# Fitting a helical minibinder to a methyltransferase

How does a small protein hold on to a surface where greasy and charged groups lie side by side? Covering a methionine or a tyrosine ring can be rewarding, but covering a carboxylate or an arginine costs hydration unless something replaces the water. That is the problem at this site on a class I SAM-dependent methyltransferase from Actinomycetes.

The target sequence, which may be one domain of the protein, is: MPEHRDYDYNEEARNYDATRGGDARATAAANAVHELLPAGSRTLDIGGGTGIVANFLNKLGHEVTVVDSSAEMIRMCEARGTVPAVHADATSLPFPSSSVDNVIMIWLLHIVEDPAPFITEMARVLKPGGRFVTTVDKLQSSKPGHTRARTDAPELISRLCQEVGLAEQAPSSFVGYGQQGEPVYQLAVFERV

We start from this 92-residue, three-helix minibinder: MSFGKNLTMKEFIKVLRKEFSSKGKKLIDKANEYPEKYDEDDALKDFDIYLEKIKKLIKKYKEENGLSDEQYEELISYAYLHRVFFERMLLG

The predicted pose of the binder on its target:
């Protein structure tokens, strides 16, 4: 049985994370999210990638599970070894209805073709009184003048969340690291009624 | 051409990493500079064409250096890892 690979998943994850602002951007996101969630909560990080944000949320006392559709991202999250990782399609989550306290989608909904099934599945697994936190207008924050369709537009996400029984809460924001300086990323917050 | 001849697998992986990083940066920079003429879907398509060229390079390296099927599959898996990285760097 092979005892090692010729490349190190942790090295590859560190290199990739560095292109995305590394620990600094992930810490900023985690701190902002932490302020919006109950302490010690069970949270799904949908589209959590290498698990870098989830890692810092875990250090802040949250029980976080990363969910990602990329088997390669899951392997890197597992190699980091700080939080559980689940390889799954977020439009059909392998969790029971009303089973988690929070769901977060950080830097995800801007890259999906249709956010509606993601929002539907999030609402299904979220407990009554649970919170949903997502970035909105990510490209508008990091790539001013971009013309790509706004699948994470705040008004669209708010409408979809209302349709599945979530009530909008006060929004938040945090300063991050983007391709063009230090964008202010916008967070929309919802609570399942 | 005997690209990669006499490179260890670890050395070849470092060459592949540099190739993917360089190509990825060029495509992302192009999409950022000319967003109305060259969007993210165009960049993904171009990266996938490039990925097929890299897969052929990996096959040639396998043949020239007598790699096992397991070693070959590791290199292919590494190439797909960089495909995922590219997509996430471009879109996320």

Structures and verdicts on binding all come from computer predictions, with nothing measured. A script picks the edits, and each design is compared with the parent sequence, meaning the best one so far.

## The third helix and its neighbours

Our first design combines E40S, V84N and F85D, and it underperforms badly in silico. In the starting binder, Glu40 of helix 2 pairs with the target's Lys143. On helix 3, Val84 rests against the target's Met73, and Phe85 against its Glu12, Tyr16, Met73 and Met76. The variant cannot be placed reliably. Putting an amide and a carboxylate on that largely nonpolar patch is a likely cause, though the lost salt bridge may matter too.

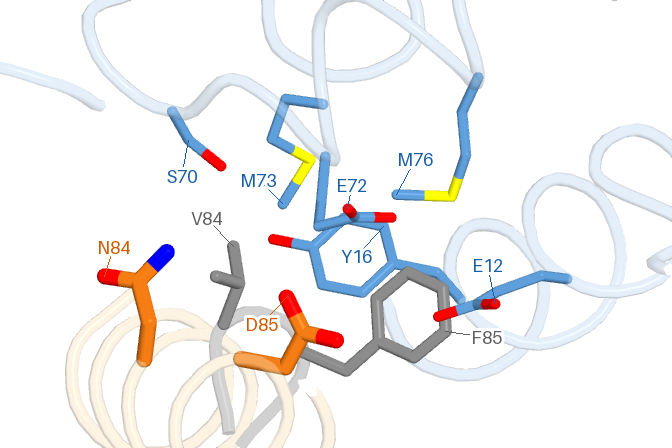
F85D and V84N near the target's Glu12, Tyr16, Met73 and Met76, with old side chains gray, new ones orange and target residues blue. These views use one predicted model apiece and draw its polar contacts as dashes; the text follows the consensus of the predictions, so the two can differ.

Next come M9V, K18D and H82Q, together predicted to be beneficial. On helix 1, Val9 touches the target's Asp6 as methionine did, and position 18 stays out of contact. On helix 3, Gln82 grazes the target's Glu12 much as histidine did. The contacts do not explain the gain. All three edits enter the parent sequence.

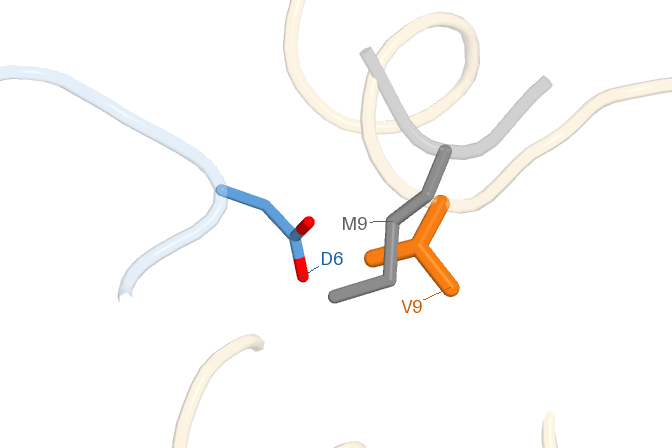
M9V beside the target's Asp6.

With I13L, E70Y, S77R and F85H, the prediction is strongly deleterious, and no dependable complex emerges. Binder Ile13 had covered the target's Asp6 and Tyr7, Glu70 had no steady partner, and Ser77 skimmed the target's Tyr7 and Arg75. Histidine at 85 may be too polar for the methionines, or the new arginine may be repelled by Arg75. We cannot separate these effects.

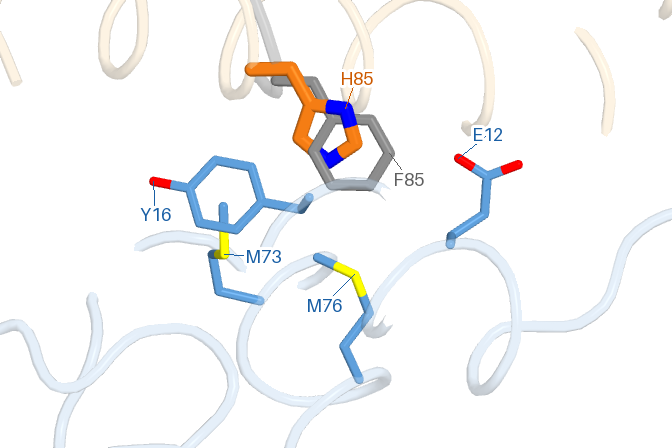
F85H among the target's Glu12, Tyr16, Met73 and Met76.

The pair Y78V and R88M also falls far below the parent sequence in silico. Both original helix 3 residues do double duty. Tyr78 lies against the target's Tyr7 and hydrogen-bonds to its Glu12, while Arg88 runs along its Tyr16 and Met73 and forms a salt bridge with Asp68. Neither replacement can supply the polar interaction, which may be why the binding mode becomes uncertain.

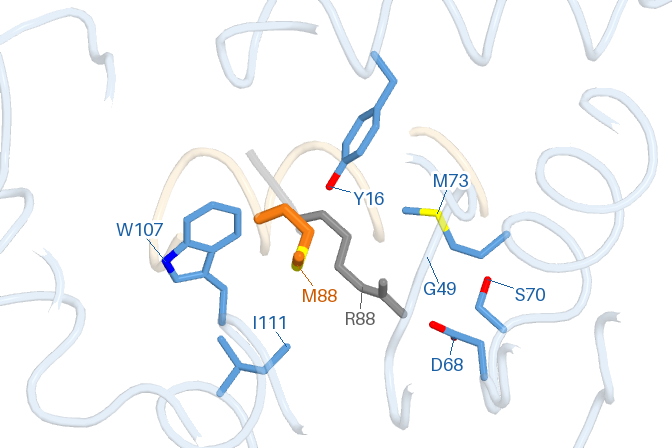
R88M with the target's Tyr16, Asp68 and Met73.

E70R with R88L is predicted to be highly deleterious, again leaving no trustworthy placement. Because binder Glu70 has no steady contact, suspicion falls on position 88. Leucine offers a nonpolar surface but nothing for the target's Asp68. This remains an inference, since reversing the charge at 70 could have its own effect.

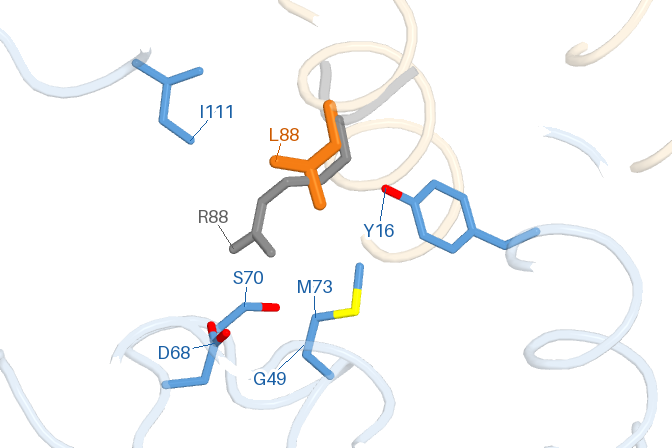
R88L near the target's Tyr16, Asp68 and Met73.

Now take E74P, Y78Q and R88N, which underperform by a wide margin in silico. Binder Glu74 had lain along the target's Arg5 to Tyr7, hydrogen-bonding to the backbone of Asp6. Proline risks distorting helix 3, glutamine removes the ring at 78, and asparagine is short and uncharged where arginine reached Asp68. Any of these could explain why the model finds no convincing fit.

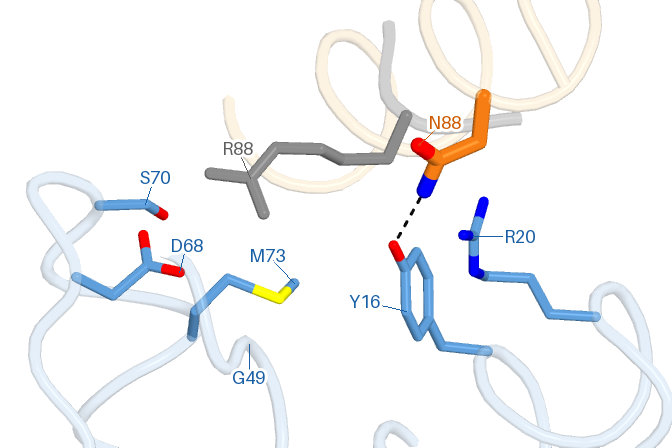
R88N with the target's Tyr16, Arg20, Asp68 and Met73.

## Helix 1 and the target's N-terminal segment

A large predicted loss follows R17T, Y78K and L90I. Binder Arg17, on helix 1, had formed a salt bridge with the target's Glu12, and Leu90, near the end of helix 3, a backbone hydrogen bond with its Lys143. Threonine cannot make that bridge. Lysine at 78 might in principle pair with Glu12, but it lacks tyrosine's flat face, and the complex is left undefined.

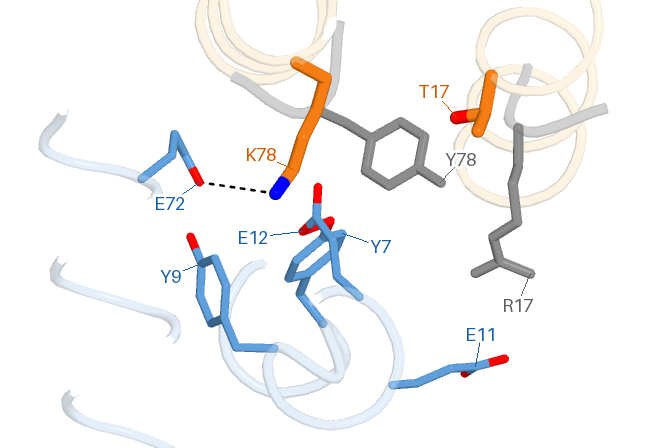
Y78K and R17T near the target's Tyr7, Glu11 and Glu12.

The design carrying I13L, N32S and P35L underperforms in silico, though it stays docked. Leu13 reaches the target's Asp6 and Tyr7 just as isoleucine did. At the end of helix 1 and in the following loop, the binder gives up light contacts, from Asn32 to the target's Lys143 and from Pro35 to its Gly145. Those losses, or a loop loosened by removing proline, may account for the decline.

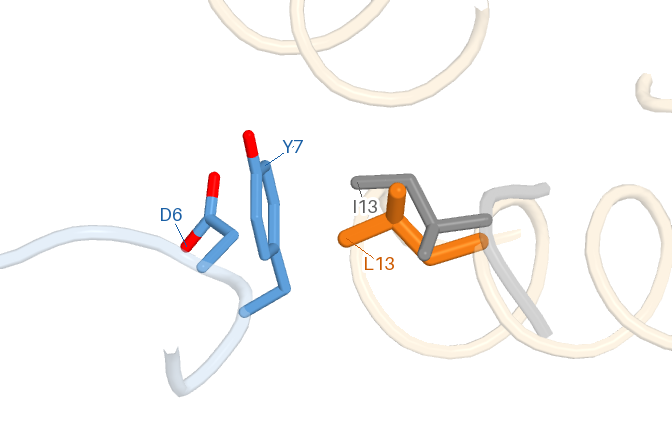
I13L against the target's Asp6 and Tyr7.

R17L, E74A and M89E are predicted to be severely deleterious, with no reliable binding mode. Leucine cannot pair with the target's Glu12, and alanine removes the side chain that lay along its N-terminal segment. Binder Met89, late in helix 3, had covered the target's Tyr16 and Thr19, where a glutamate would probably be costly to bury.

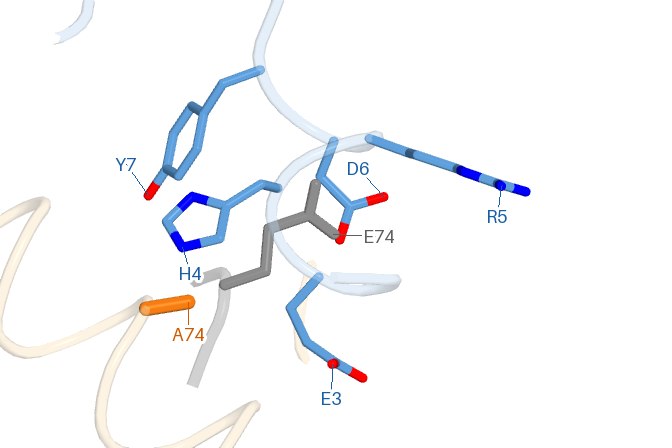
E74A beside the target's Arg5, Asp6 and Tyr7.

## The binder's tail and the two flanks

E40Q together with G92D outperforms the parent sequence in silico. Gln40 gives up the salt bridge to the target's Lys143, keeping only a glancing contact. At the binder's C terminus, Gly92 had offered just backbone hydrogen bonds, to the target's Arg20 and Lys138. Asp92 forms salt bridges with Arg20, Arg25 and Lys138, while its backbone bonds to Lys138 and Ser142. A carboxylate in this basic cluster is the likeliest source of the gain, although it is not tested alone. Both edits are kept.

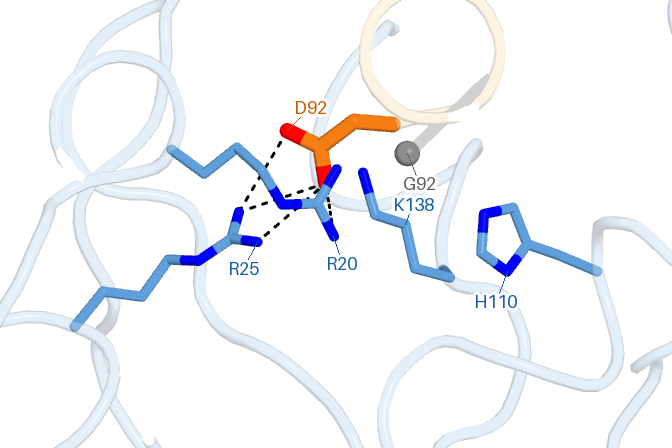
G92D among the target's Arg20, Arg25, His110 and Lys138.

For N32E, Q40R, E74Q and Y78N, the net prediction is deleterious. Binder Glu32 gains a salt bridge to the target's Lys143, but Arg40 brings a like charge close to its Arg148. Gln74 shifts its hydrogen bond to the backbone of the target's His4, and Asn78 still touches Tyr7 and bonds to Glu12. Elsewhere, binder Arg17 and Gln82 gain polar contacts, while Leu81 and Val84 lose hold of the target's Met76 and Met73, respectively. The new polar interactions apparently fail to offset the repulsion and looser packing.

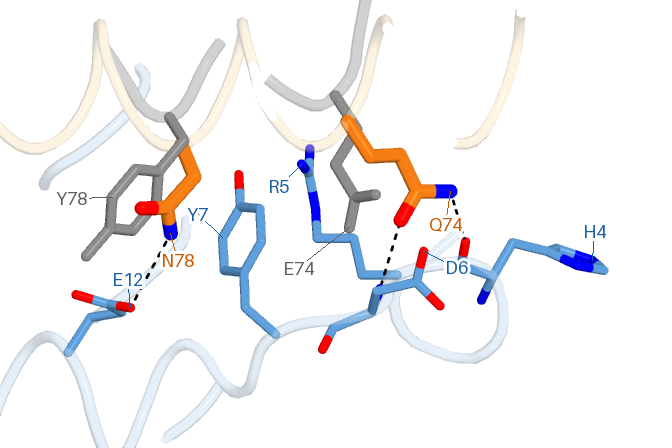
E74Q and Y78N with the target's His4, Arg5, Asp6, Tyr7 and Glu12.

The combination V9I, Q40K, F85W and R88Q underperforms drastically in silico and yields no credible complex. Isoleucine is a modest change beside the target's Asp6, but lysine adds positive charge near its Lys143 and Arg148. Tryptophan may crowd the space by Tyr16 and the methionines, and glutamine cannot replace the binder's salt bridge to Asp68.

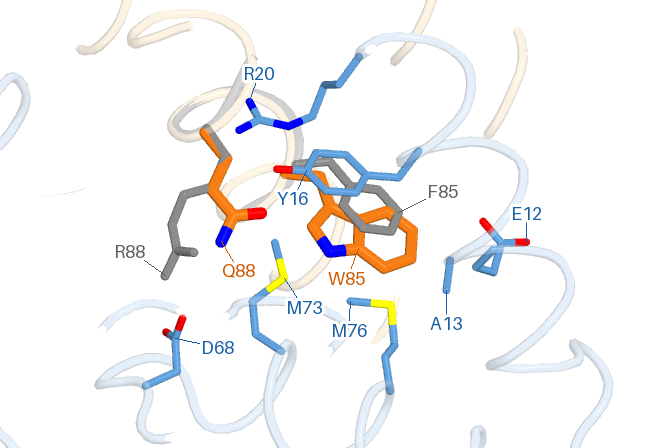
R88Q and F85W, laid onto the earlier design's pose, near the target's Tyr16, Asp68, Met73 and Met76.

D39P, L57Y and S77A come out as beneficial in the prediction. Pro39, in the loop before helix 2, now brushes the target's Thr147, and nearby Pro35 settles onto its Gly145. Position 57, on helix 2, has no steady contact before or after. Ala77 trades serine's faint contacts with the target's Tyr7 and Arg75 for one with Glu72. A stiffer loop and a helix-favoring alanine could both help, but the contacts say little. These edits join the parent sequence.

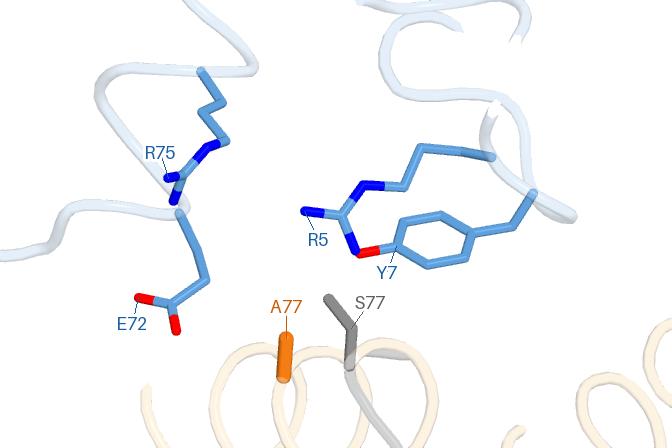
S77A near the target's Tyr7, Glu72 and Arg75.

## Along the length of helix 3

Applying S21T, K30L, E74R and F85M gives a design that outperforms its parent in silico. Positions 21 and 30, on helix 1, remain out of contact. Glu74 had held a negative charge near the target's Asp6, and Arg74 turns that repulsion into a salt bridge. Met85 keeps only Tyr16 among phenylalanine's partners. Meanwhile, binder Ala77 sits more firmly on the target's Glu72, Gln82 hydrogen-bonds to its Glu12, and Glu87 meets its Ile111. The charge reversal is an appealing explanation, but no edit is isolated. All four are carried forward.

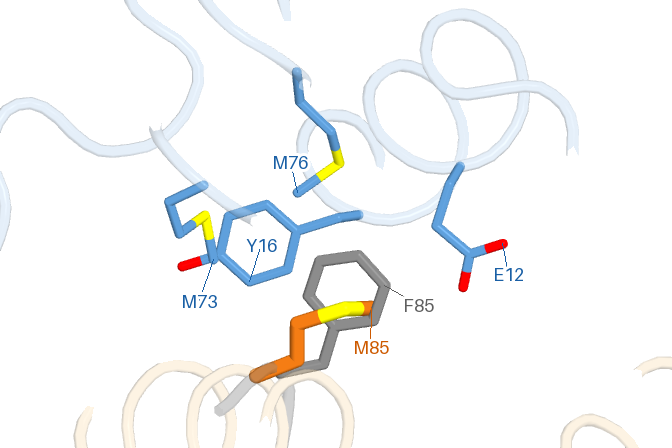
F85M with the target's Glu12, Tyr16, Met73 and Met76.

Q40Y, L81N, E87Y and L90Y are predicted to be sharply deleterious, and the binder's position becomes uncertain. Its Leu81 had nestled among the target's Tyr7, Glu72 and Met76, a spot that probably suits an amide poorly. The tyrosines also add bulk where the binder approaches the target's Ile111 and Lys143, so crowding may contribute.

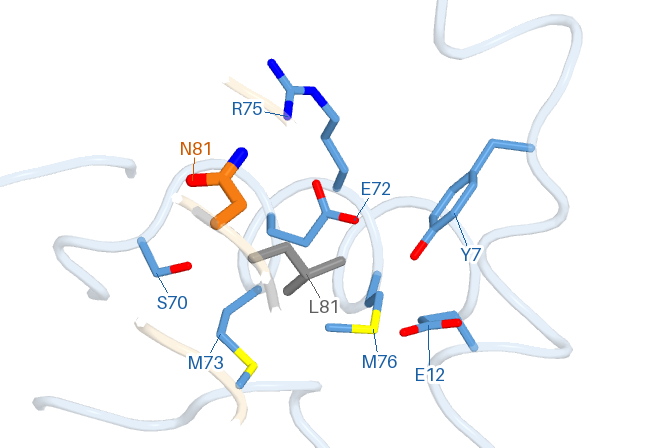
L81N among the target's Tyr7, Glu72, Met73 and Met76.

In silico, the design with R17P, E36M, D41S and L91A underperforms heavily, lacking any well-defined placement. Proline threatens helix 1 and removes the bridge to the target's Glu12. Loop residue Glu36 had only grazed the target's Thr147, but Asp41 on helix 2 had paired with its Arg148. Leu91, at the tip of helix 3, had covered the target's Ile111 and Arg148, a span alanine is unlikely to fill.

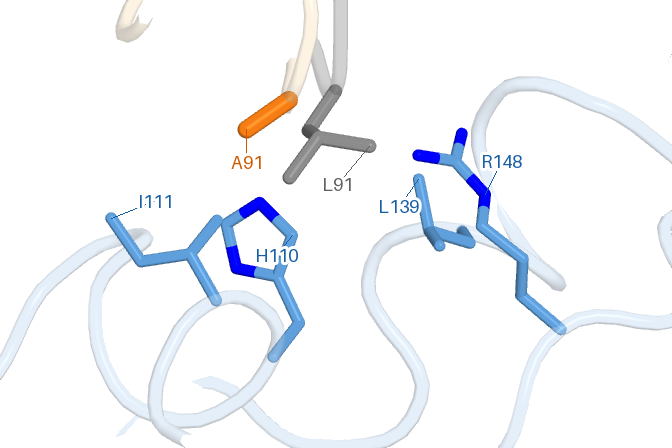
L91A near the target's His110, Ile111, Leu139 and Arg148.

L44F, L81A and Q82I bring a large predicted loss, although this design stays docked. On helix 2, Phe44 skims the target's Arg148 as leucine did. Ala81 keeps the target's Glu72 but loses Tyr7 and Met76, and Ile82 forfeits the hydrogen bond to Glu12. Binder Val9, Ile13 and Arg74 all lose their contacts with the target's Asp6, suggesting that changes in the middle of helix 3 can loosen the neighbouring edge.

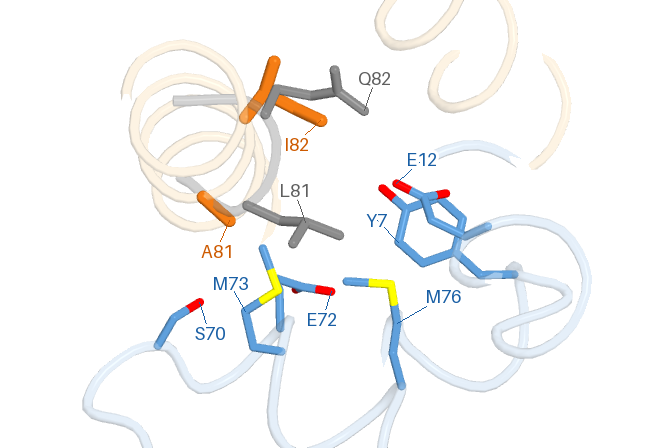
L81A and Q82I with the target's Tyr7, Glu12, Glu72 and Met76.

## What this surface asks of a binder

The best design overall is the one completed by S21T, K30L, E74R and F85M. It far outperforms the starting binder in silico, and its interface is modelled with confidence.

Its sequence is: MSFGKNLTVKEFIKVLRDEFTSKGKKLIDLANEYPEKYPQDDALKDFDIYLEKIKKYIKKYKEENGLSDEQYERLIAYAYLQRVMFERMLLD

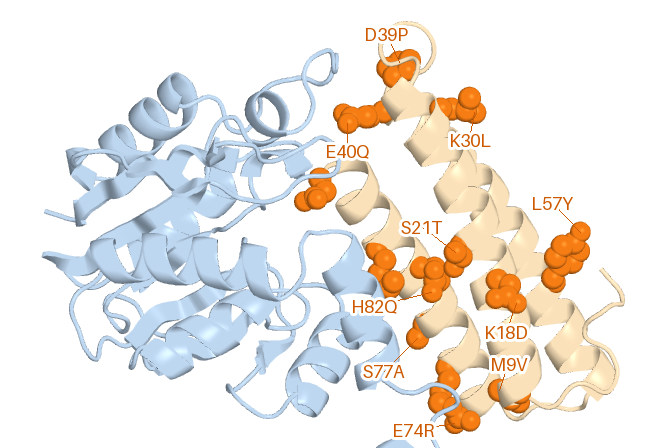
The final complex, with the target pale blue, the binder pale orange and side chains that differ from the start as orange spheres.

Edits always came in groups, so the lessons for single positions are inferences. The predictions favor a binder whose third helix carries the interface. It presents tyrosine at 78 to the target's Tyr7 and Glu12, and nonpolar side chains to the patch around Tyr16, Met73 and Met76: leucine at 81, valine at 84, methionine or phenylalanine at 85, and methionine at 89. Leucine at 91 covers the target's Ile111, and a small residue suits position 77.

Around that core, they favor matched charges. The binder's arginines at 17, 74 and 88 meet the target's Glu12, Asp6 and Asp68, respectively. Its Asp41 meets Arg148, and its Asp92 meets the cluster of Arg20, Arg25 and Lys138. Glutamine at 82 adds a hydrogen bond to Glu12.

The predictions disfavor replacing the binder's Arg17, Tyr78 or Arg88, shrinking its Leu81, placing polar groups on the methionine patch, introducing proline within the contacting helices, and putting a positive charge at position 40, beside the target's Arg148.